# Tuning a minibinder against a fumarate reductase anchor subunit

The target is the membrane anchor subunit of a bacterial 8-methylmenaquinol:fumarate reductase, or possibly one domain of it. The site has a leucine-rich helical patch, a group of cysteine-bearing loops, and a second hydrophobic patch rimmed with arginine and lysine.

Target sequence: MNYGYFPGCSQTSSAKEYDLSLRKVFEKLGFGLEELCDWSCCGATSAHATNHKLSNALALRNIVLAGKQGIKNMVAPCAACYNRLITSQHEISMHPERKNETEELLSEKIPADVKVINVLELFFKIGLAKISENRKRDLNGIKAACYYGCLLVRPMNINNFDDAEQPTSMEMIAEAAGATTIDWNYKLECCGAAHSIVRKDIVLNLSKKIIDDAVLNGANVIITACPMCHTNLDMRQRAMKRKYPEHLMIPVLYITELVGLAMGMNVKDLGIDLHYVNFNYDEYIAEKLIA

Starting minibinder, 92 residues: NHHRRRESLNQLIRYLLKEIEDIGQLLQLLDDDEDDIPFREMYLHQYEHIKKRIRSFAAEAGTDASEELEEAYERYFKDAYRRLRRYHRHHQ

Backbone model:
């Protein structure tokens, strides 16, 4: 079974380990990922998307390319890319005039039958039984705080793969992998990653609140599905420790890294060793935790 | 037809040049803090992708954006690359 793959600029730069674990895990589960040829960066950095017509056209160019490549289903791991693609598709579906304008700008027809999904949706397309059947490593010692951030399950009127206020899809995947998930309060709170450069002090405080709530509620690992969320929560812990010497460091893993661990894959082969906060599986062996 | 296509490509090129300028301005706000390295890498990668897209649109339109791209590089990205290379030399 083959899906298109829109890596985005994070997966090919600052989040190469997410690209690595995603490709390895889905290949082993029997899913072929076909990278979209000639894809364009989603442009998530521009706070002045003041020309919505041109911004939407550039995003929708990727949908045209998917159609030309024969891709019907395409996974976009970055929540910002995912969000921009699905909102652009929705805009033209609701407004035939805007579809016509965009097709004129691109000199291309935009296919209506290309579906963009996130990584959580891809795991559900496989089926959670495939994850549990392929378990080769005990993850009972992992108490996971699943962090969706503010973009992955929204906007509610466009994105309906999970509950926008109380999502459970990531927890279901993590539990199929054998981890325990915890109930906590900040799974949808924005870490501020989109504005992280301008006000680093504000972003640090937001990220600290997220991590502290996870730890207070018993988490020993945070799970993410977006490279921007991961980079912000993982790397910022360096600054948190400097500012707050009492800060309790917690590993942050991609959902694909967690599933890969469950399947018996090496920490190094998954790219987990590239994270700032170390993850050492031996610390999560149930015999050590109980004793 | 063809004149509409060229006008559309030029609009997209101008928009992308503005996006490059926005990225360049964001890069100037970064300091040499190790926490900023992943963002510097991401923004430089975005710049390279946008530059490739501009060149492709310009070639299709029969126009040339080289001067604008060189000016952006000298103003914003040359220093950003120098800082990233310096970091990598010291952190093997």
């Amino acid at each position: 079974m083959n899906y298109g793959y829109f890596p985005g600029c994070s997966q090919t730069s600052s989040a190469k380990e997410y690209d690595l674990s995603l490709r390895k895990v889905f290949e082993k589960l029997g899913f072929g990922l076909e990278e979209l040829c000639d894809w364009s960066c989603c442009g998530a950095t521009s706070a002045h998307a003041t020309n919505h017509k041109l911004s939407n056209a550039l995003a929708l160019r990727n949908i045209v390319l998917a159609g030309k490549q024969g891709i019907k289903n395409m996974v976009a791991p970055c929540a910002a890319c995912y969000n921009r693609l699905i909102t652009s598709q929705h805009e033209i579906s609701m407004h035939p005039e805007r579809k016509n304008e965009t097709e004129e700008l691109l000199s291309e027809k935009i296919p209506a039958d290309v579906k963009v999904i996130n990584v959580l949706e891809l795991f559900f397309k496989i089926g959670l039984a495939k994850i549990s059947e392929n378990r080769k490593r005990d993850l009972n010692g992992i108490k996971a705080a699943c962090y969706y951030g503010c973009l992955l399950v929204r906007p509610m009127n466009i994105n309906n793969f999970d509950d926008a206020e109380q999502p459970t899809s990531m927890e279901m995947i993590a539990e199929a992998a054998g981890a325990t998930t915890i109930d906590w309060n900040y799974k949808l709170e924005c870490c501020g990653a989109a504005h992280s450069i301008v006000r680093k002090d504000i972003v640090l405080n937001l990220s600290k609140k997220i991590i502290d709530d996870a730890v207070l509620n018993g988490a020993n690992v945070i799970i993410t599905a977006c490279p921007m969320c991961h980079t912000n929560l993982d790397m910022r812990q360096r600054a948190m420790k400097r500012k707050y010497p009492e800060h309790l460091m917690i590993p942050v893993l991609y959902i694909t890294e967690l599933v890969g661990l469950a399947m018996g894959m090496n920490v190094k082969d998954l790219g987990i060793d590239l994270h700032y906060v170390n993850f050492n599986y031996d610390e999560y062996i149930a015999e050590k935790l109980i004793a | 037809n063809h004149h509409r296509r060229r006008e559309s490509l030029n609009q997209l090129i101008r928009y992308l040049l503005k996006e490059i300028e926005d990225i360049g301005q964001l890069l100037q706000l970064l300091d040499d803090d190790e926490d900023d390295i992943p963002f510097r890498e991401m923004y430089l990668h975005q710049y390279e992708h946008i530059k490739k897209r501009i060149r492709s649109f310009a070639a299709e339109a029969g126009t040339d954006a080289s001067e604008e791209l060189e000016e952006a590089y000298e103003r914003y990205f040359k220093d950003a690359y120098r800082r990233l290379r310096r970091y990598h030399r010291h952190h093997q």

The binder meets the site with its first two helices and the loop between them. Every structure and binding effect here is computed by a prediction model rather than measured. Each step mutates the working design, meaning the best one so far, and is compared with it.

## Target His48, Arg61 and the cysteine loops

Step 1 makes Q11H and D22Y, and the predicted grip on the target is looser than before. On helix 1, binder Asp22 hydrogen-bonds to target His48, whereas tyrosine rests against target Ser46 and His48 without that bond. Binder position 11 only grazes the target either way. Trading a polar bond for bulk is the likelier cost, although the mutations are not tested separately. Neither is kept.

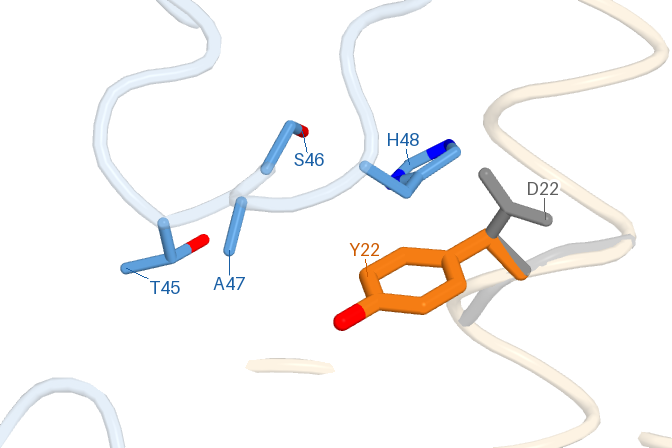
D22Y beside target Ser46 and His48, with the old side chain gray, the new one orange and target residues blue. The close-ups each come from a single predicted structure, whose polar contacts are dashed; the text follows the consensus of the predictions, so the two can differ.

Step 2 makes D35L and R53F. The predicted outcome is a large loss of affinity. On helix 2, binder Asp35 forms a salt bridge with target Arg242, while binder Arg53 pairs with target Asp38 and hydrogen-bonds to Ser40. Hydrophobic replacements cannot make those bonds, but the model cannot place this variant reliably, so there are no new contacts to explain the loss. Both are dropped.

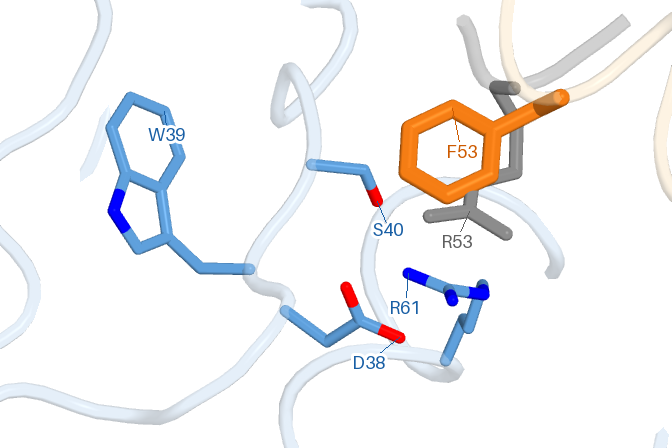
R53F with target Asp38, Ser40 and Arg61.

Step 3 makes L29Y and R53L, and interaction with the target is predicted to be favoured. Binder Leu29, at the end of helix 1, hardly reaches the target, while tyrosine settles against target Val198. Binder Leu53 gives up arginine's bonds to target Asp38 and Ser40, but still lies against target Arg61, now without putting two positive charges together. Relieved repulsion and added packing may both help. Both mutations enter the working design.

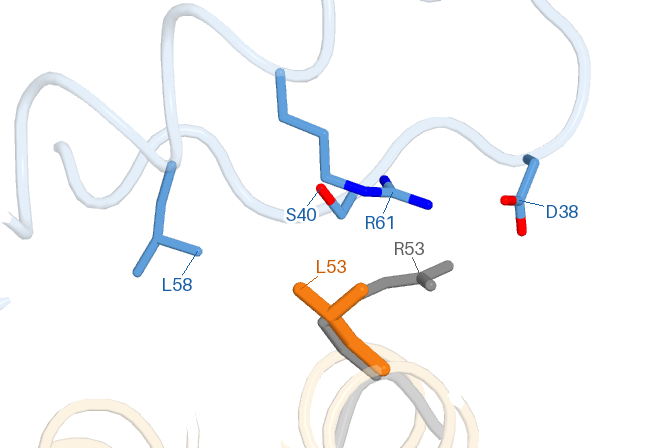
R53L among target Asp38, Ser40, Leu58 and Arg61.

Step 4 makes E19Q and H49N, giving a variant modelled as a stronger binder than the working design. Binder His49, on helix 2, leans on target Trp39. Asparagine instead fits against target Cys9, Ser40 and Cys41 and hydrogen-bonds to the backbone of Trp39 and Cys41. A small amide that both donates and accepts hydrogen bonds suits exposed loop backbone. Binder position 19 stays marginal, so Asn49 is the more plausible contributor, though removing the Glu19 charge could matter too. Both are carried forward.

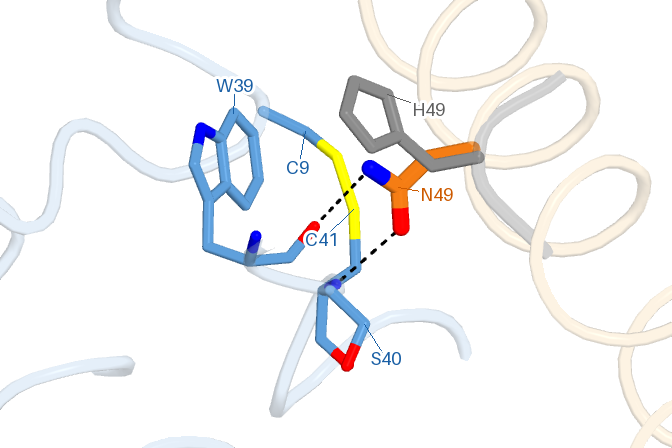
H49N with target Cys9, Trp39, Ser40 and Cys41.

## Helix 2 and the basic rim

For step 5, consider D35N with H45Q: predicted affinity is neither raised nor lowered. Binder Asn35 loses the salt bridge to target Arg242. Binder Gln45 stays against target Cys9, Thr12 and Ser13 but lacks histidine's hydrogen bond to Thr12. Neither bond appears essential, and the working design stays as it is.

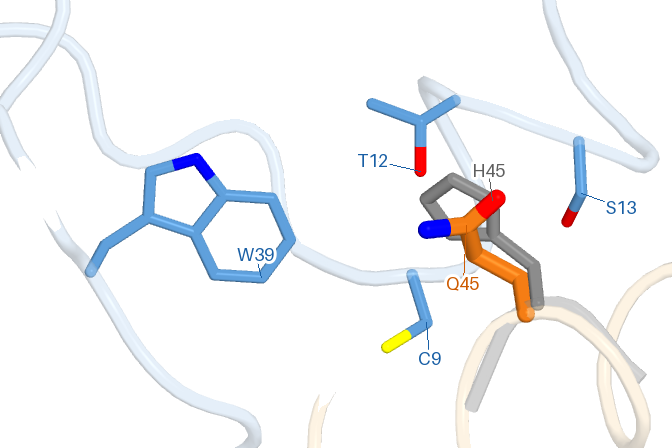
H45Q beside target Cys9, Thr12 and Ser13.

Step 6 makes D35S and K52Y, and the variant is expected to bind more weakly than the working design. Binder Ser35 exchanges the salt bridge for contact with target Met235 and a hydrogen bond to Arg236. Binder position 52 only skims target Asp38 as either residue. Farther away, binder Arg4 stops packing against target Glu104. These contacts offer no clear cause, and the pair is discarded.

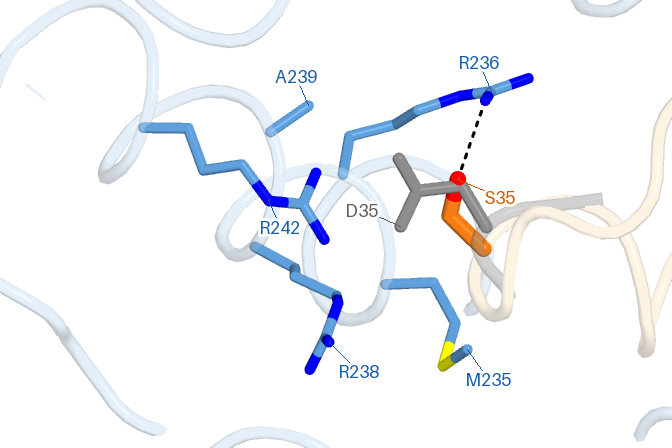
D35S with target Met235, Arg236 and Arg242.

Step 7 makes R4K and F39Y, and the computed grip is no tighter or looser than before. Binder Lys4 preserves the salt bridge to target Glu104, with less packing. Binder Tyr39 keeps the ring's contacts with target Ser196, Ile197 and Thr231, and adds a hydrogen bond to Asn232. Both conservative swaps seem tolerated, but the extra bond brings no evident net gain, and neither is adopted.

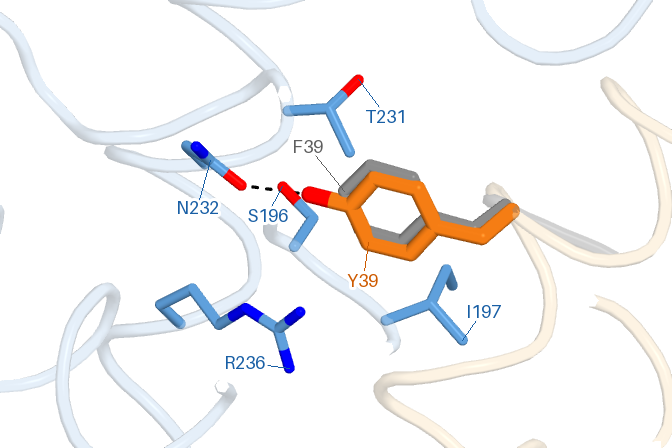
F39Y among target Ser196, Ile197, Thr231 and Asn232.

Step 8 makes I50V and L53V, for a predicted loss of affinity. Binder Leu53 lies against target Arg61, whereas the shorter valine scarcely reaches it. Binder position 50 has no persistent target contact, so any effect there may come through the binder's own packing. A new salt bridge from binder Lys52 to target Asp38 apparently does not compensate. Ile50 and Leu53 stay.

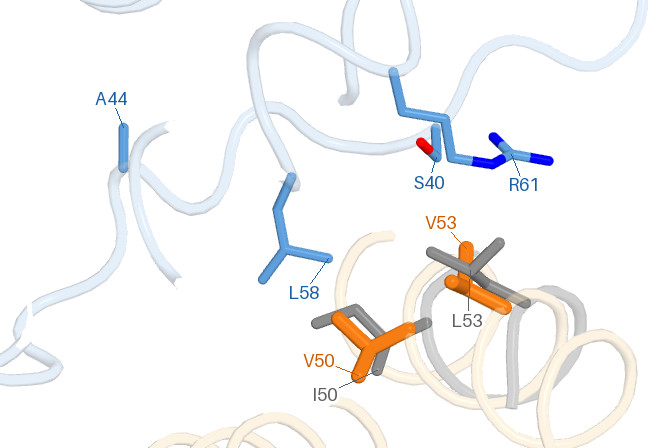
L53V and I50V with target Ser40, Ala44, Leu58 and Arg61.

## The leucine patch and the neighbouring loops

Step 9 makes Y15D and F39M, and interaction is predicted to be strongly disfavoured. Binder Tyr15, on helix 1, spreads across target Asn51, Leu54, Ser55 and Leu58. Aspartate only brushes the first two and brings a charge to a largely hydrophobic patch. Binder Met39 holds on to target Ile197 but loses Ser196 and Thr231. Removing two broad aromatic contacts probably explains the size of the drop, though their shares are unknown. Neither mutation is kept.

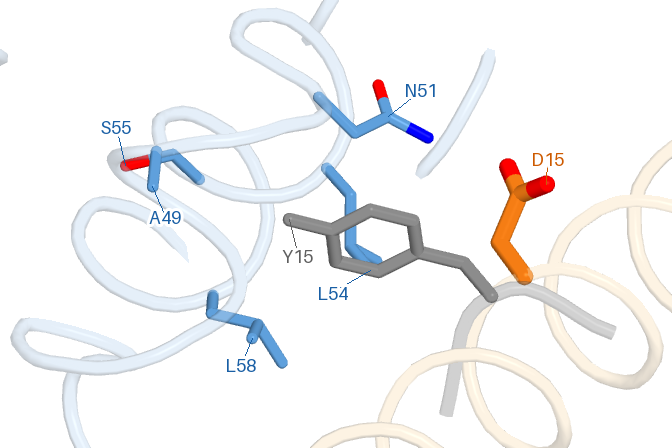
Y15D facing target Asn51, Leu54, Ser55 and Leu58.

Step 10 makes N49H and L53R, giving a predicted weaker binder than the working design. Binder His49 touches target Cys9 and Trp39 but makes none of asparagine's backbone bonds. Binder Arg53 recovers its salt bridge to target Asp38, along with its like-charge approach to Arg61. Because this restores two starting residues while leaving binder Gln19 and Tyr29 in place, it shows that Asn49 and Leu53 matter in the model as a pair, without separating them. Both remain.

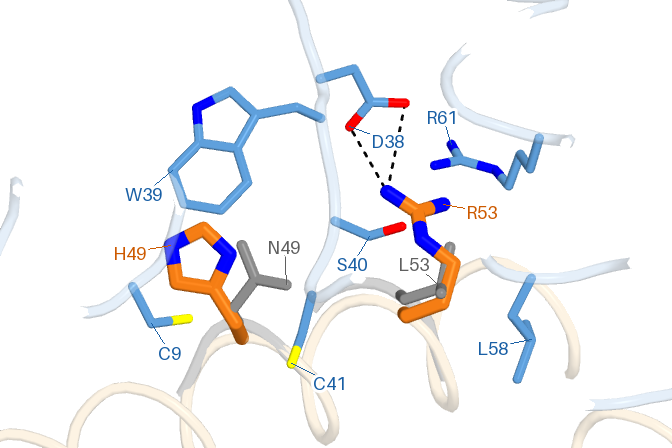
N49H and L53R with target Cys9, Asp38, Trp39, Cys41 and Arg61.

For step 11, take S8D with H45Y: modelled affinity is sharply lowered. Binder Ser8 sits against target Leu105, while aspartate pairs with target Lys53 instead. Other helix 1 contacts shift, with binder Tyr15 losing target Ser55. Binder Tyr45 keeps histidine's neighbours and adds target Trp39, but loses the Thr12 hydrogen bond. Step 5 loses that bond with no apparent penalty, so a displaced helix 1 or tyrosine's bulk seems a better explanation. Both mutations are dropped.

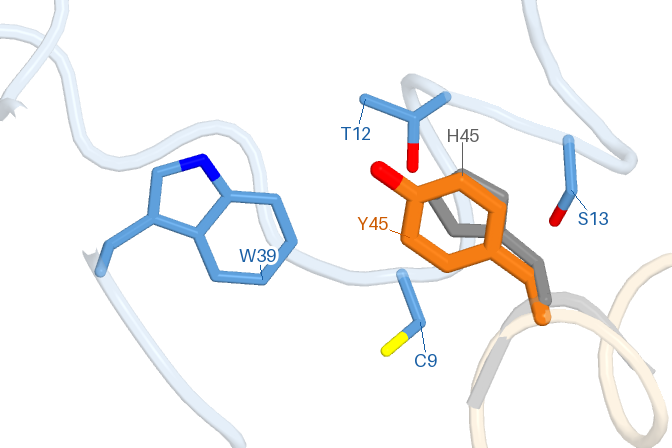
H45Y beside target Cys9, Thr12, Ser13 and Trp39.

Step 12 makes Y15M and Y43F, and weaker binding is expected. Binder Met15 contacts target Lys53 and Leu54, giving up Asn51, Ser55 and Leu58. Binder Leu12 also loses target Leu58, and binder Arg4 loses target Glu104. Binder position 43 meets target Ile197 with either ring. As in step 9, replacing Tyr15 accompanies losses along helix 1, suggesting that its ring helps seat the helix. The working design is unchanged.

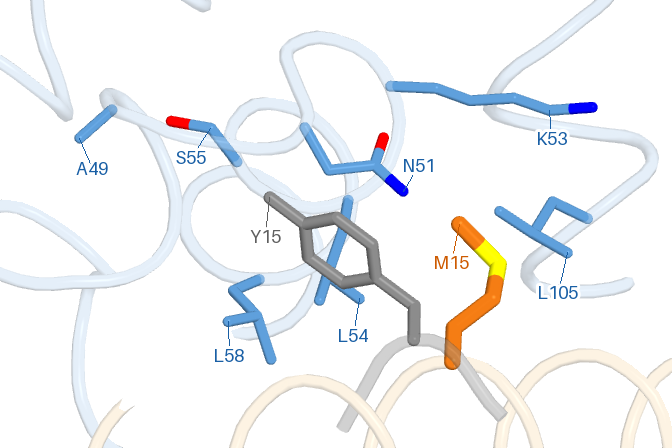
Y15M with target Asn51, Lys53, Leu54, Ser55 and Leu58.

## Around target Ile197 and Arg242

Step 13 makes D35E and F39Y, and the predicted grip is about the same as before. The longer binder Glu35 pairs with both Arg238 and Arg242 of the target and touches Met235. Binder Tyr39 again hydrogen-bonds to target Asn232, and also reaches Arg236. The added polar contacts may merely repay the cost of shedding water. Neither mutation is adopted.

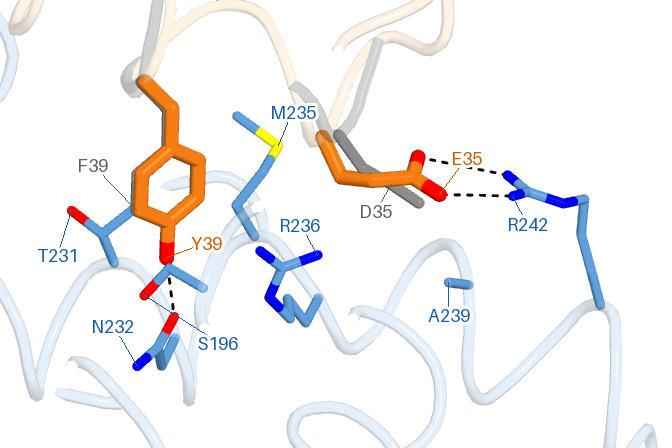
F39Y and D35E with target Thr231, Asn232, Met235, Arg236 and Arg242.

Step 14 makes L26F and Y43F, with essentially no predicted change in affinity. Binder Leu26, on helix 1, only skirts the target, while phenylalanine lies against target Ile197 and Val198. Binder Phe43 keeps tyrosine's contact with target Ile197. That hydroxyl therefore looks dispensable, which points to Y15M as the likelier cause in step 12. The pair is not carried forward.

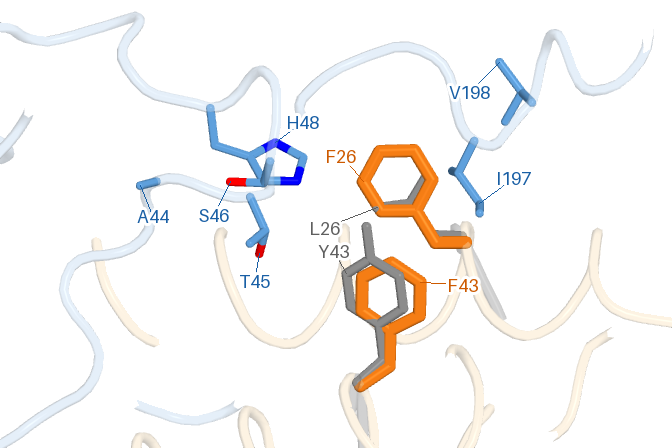
L26F and Y43F near target Thr45, Ile197 and Val198.

Step 15 makes L26Q and D35N, and the interaction is predicted to be unaffected. Binder Gln26 rests against target Ile197, and binder Asn35 again gives up the salt bridge to target Arg242. Both positions appear to tolerate a neutral amide, and the working design stands.

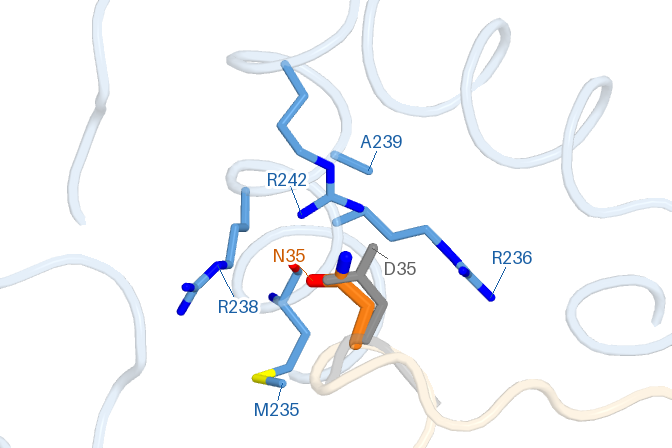
D35N beside target Met235, Arg236, Arg238 and Arg242.

## The whole interface

The best design overall comes from step 4. It carries E19Q, L29Y, H49N and R53L, has a confidently modelled interface, and is predicted to bind better than the start.

Final sequence: NHHRRRESLNQLIRYLLKQIEDIGQLLQYLDDDEDDIPFREMYLHQYENIKKLIRSFAAEAGTDASEELEEAYERYFKDAYRRLRRYHRHHQ

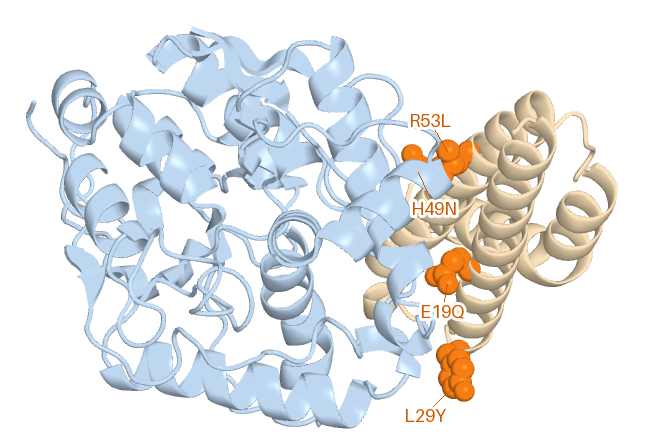
The final complex, with the target pale blue, the binder pale orange and side chains that differ from the start as orange spheres.

On binder helix 1, the predictions favour Tyr15, Leu12 and Leu16 over the target's leucine patch, a small neutral residue at position 8, and a positive one at position 4 facing target Glu104. Around target Ile197 and Val198, they favour aromatic rings at binder positions 29, 39 and 43, with phenylalanine or tyrosine serving at the latter two.

At the cysteine loops, they favour a backbone-bonding asparagine at binder position 49, histidine or glutamine at 45, and leucine at 53, uncharged yet long enough to reach target Arg61. Acidic binder residues 33 to 36 complement the basic rim, although position 35 also accepts asparagine.

Since every mutation comes paired, the cautions are inferences. The predictions argue against stripping the rings from binder positions 15 and 39, placing aspartate at 8 or tyrosine at 22 or 45, and using arginine, valine or phenylalanine at 53. Overall, they favour well-fitted packing and bonds to the loop backbone over extra salt bridges at the rim.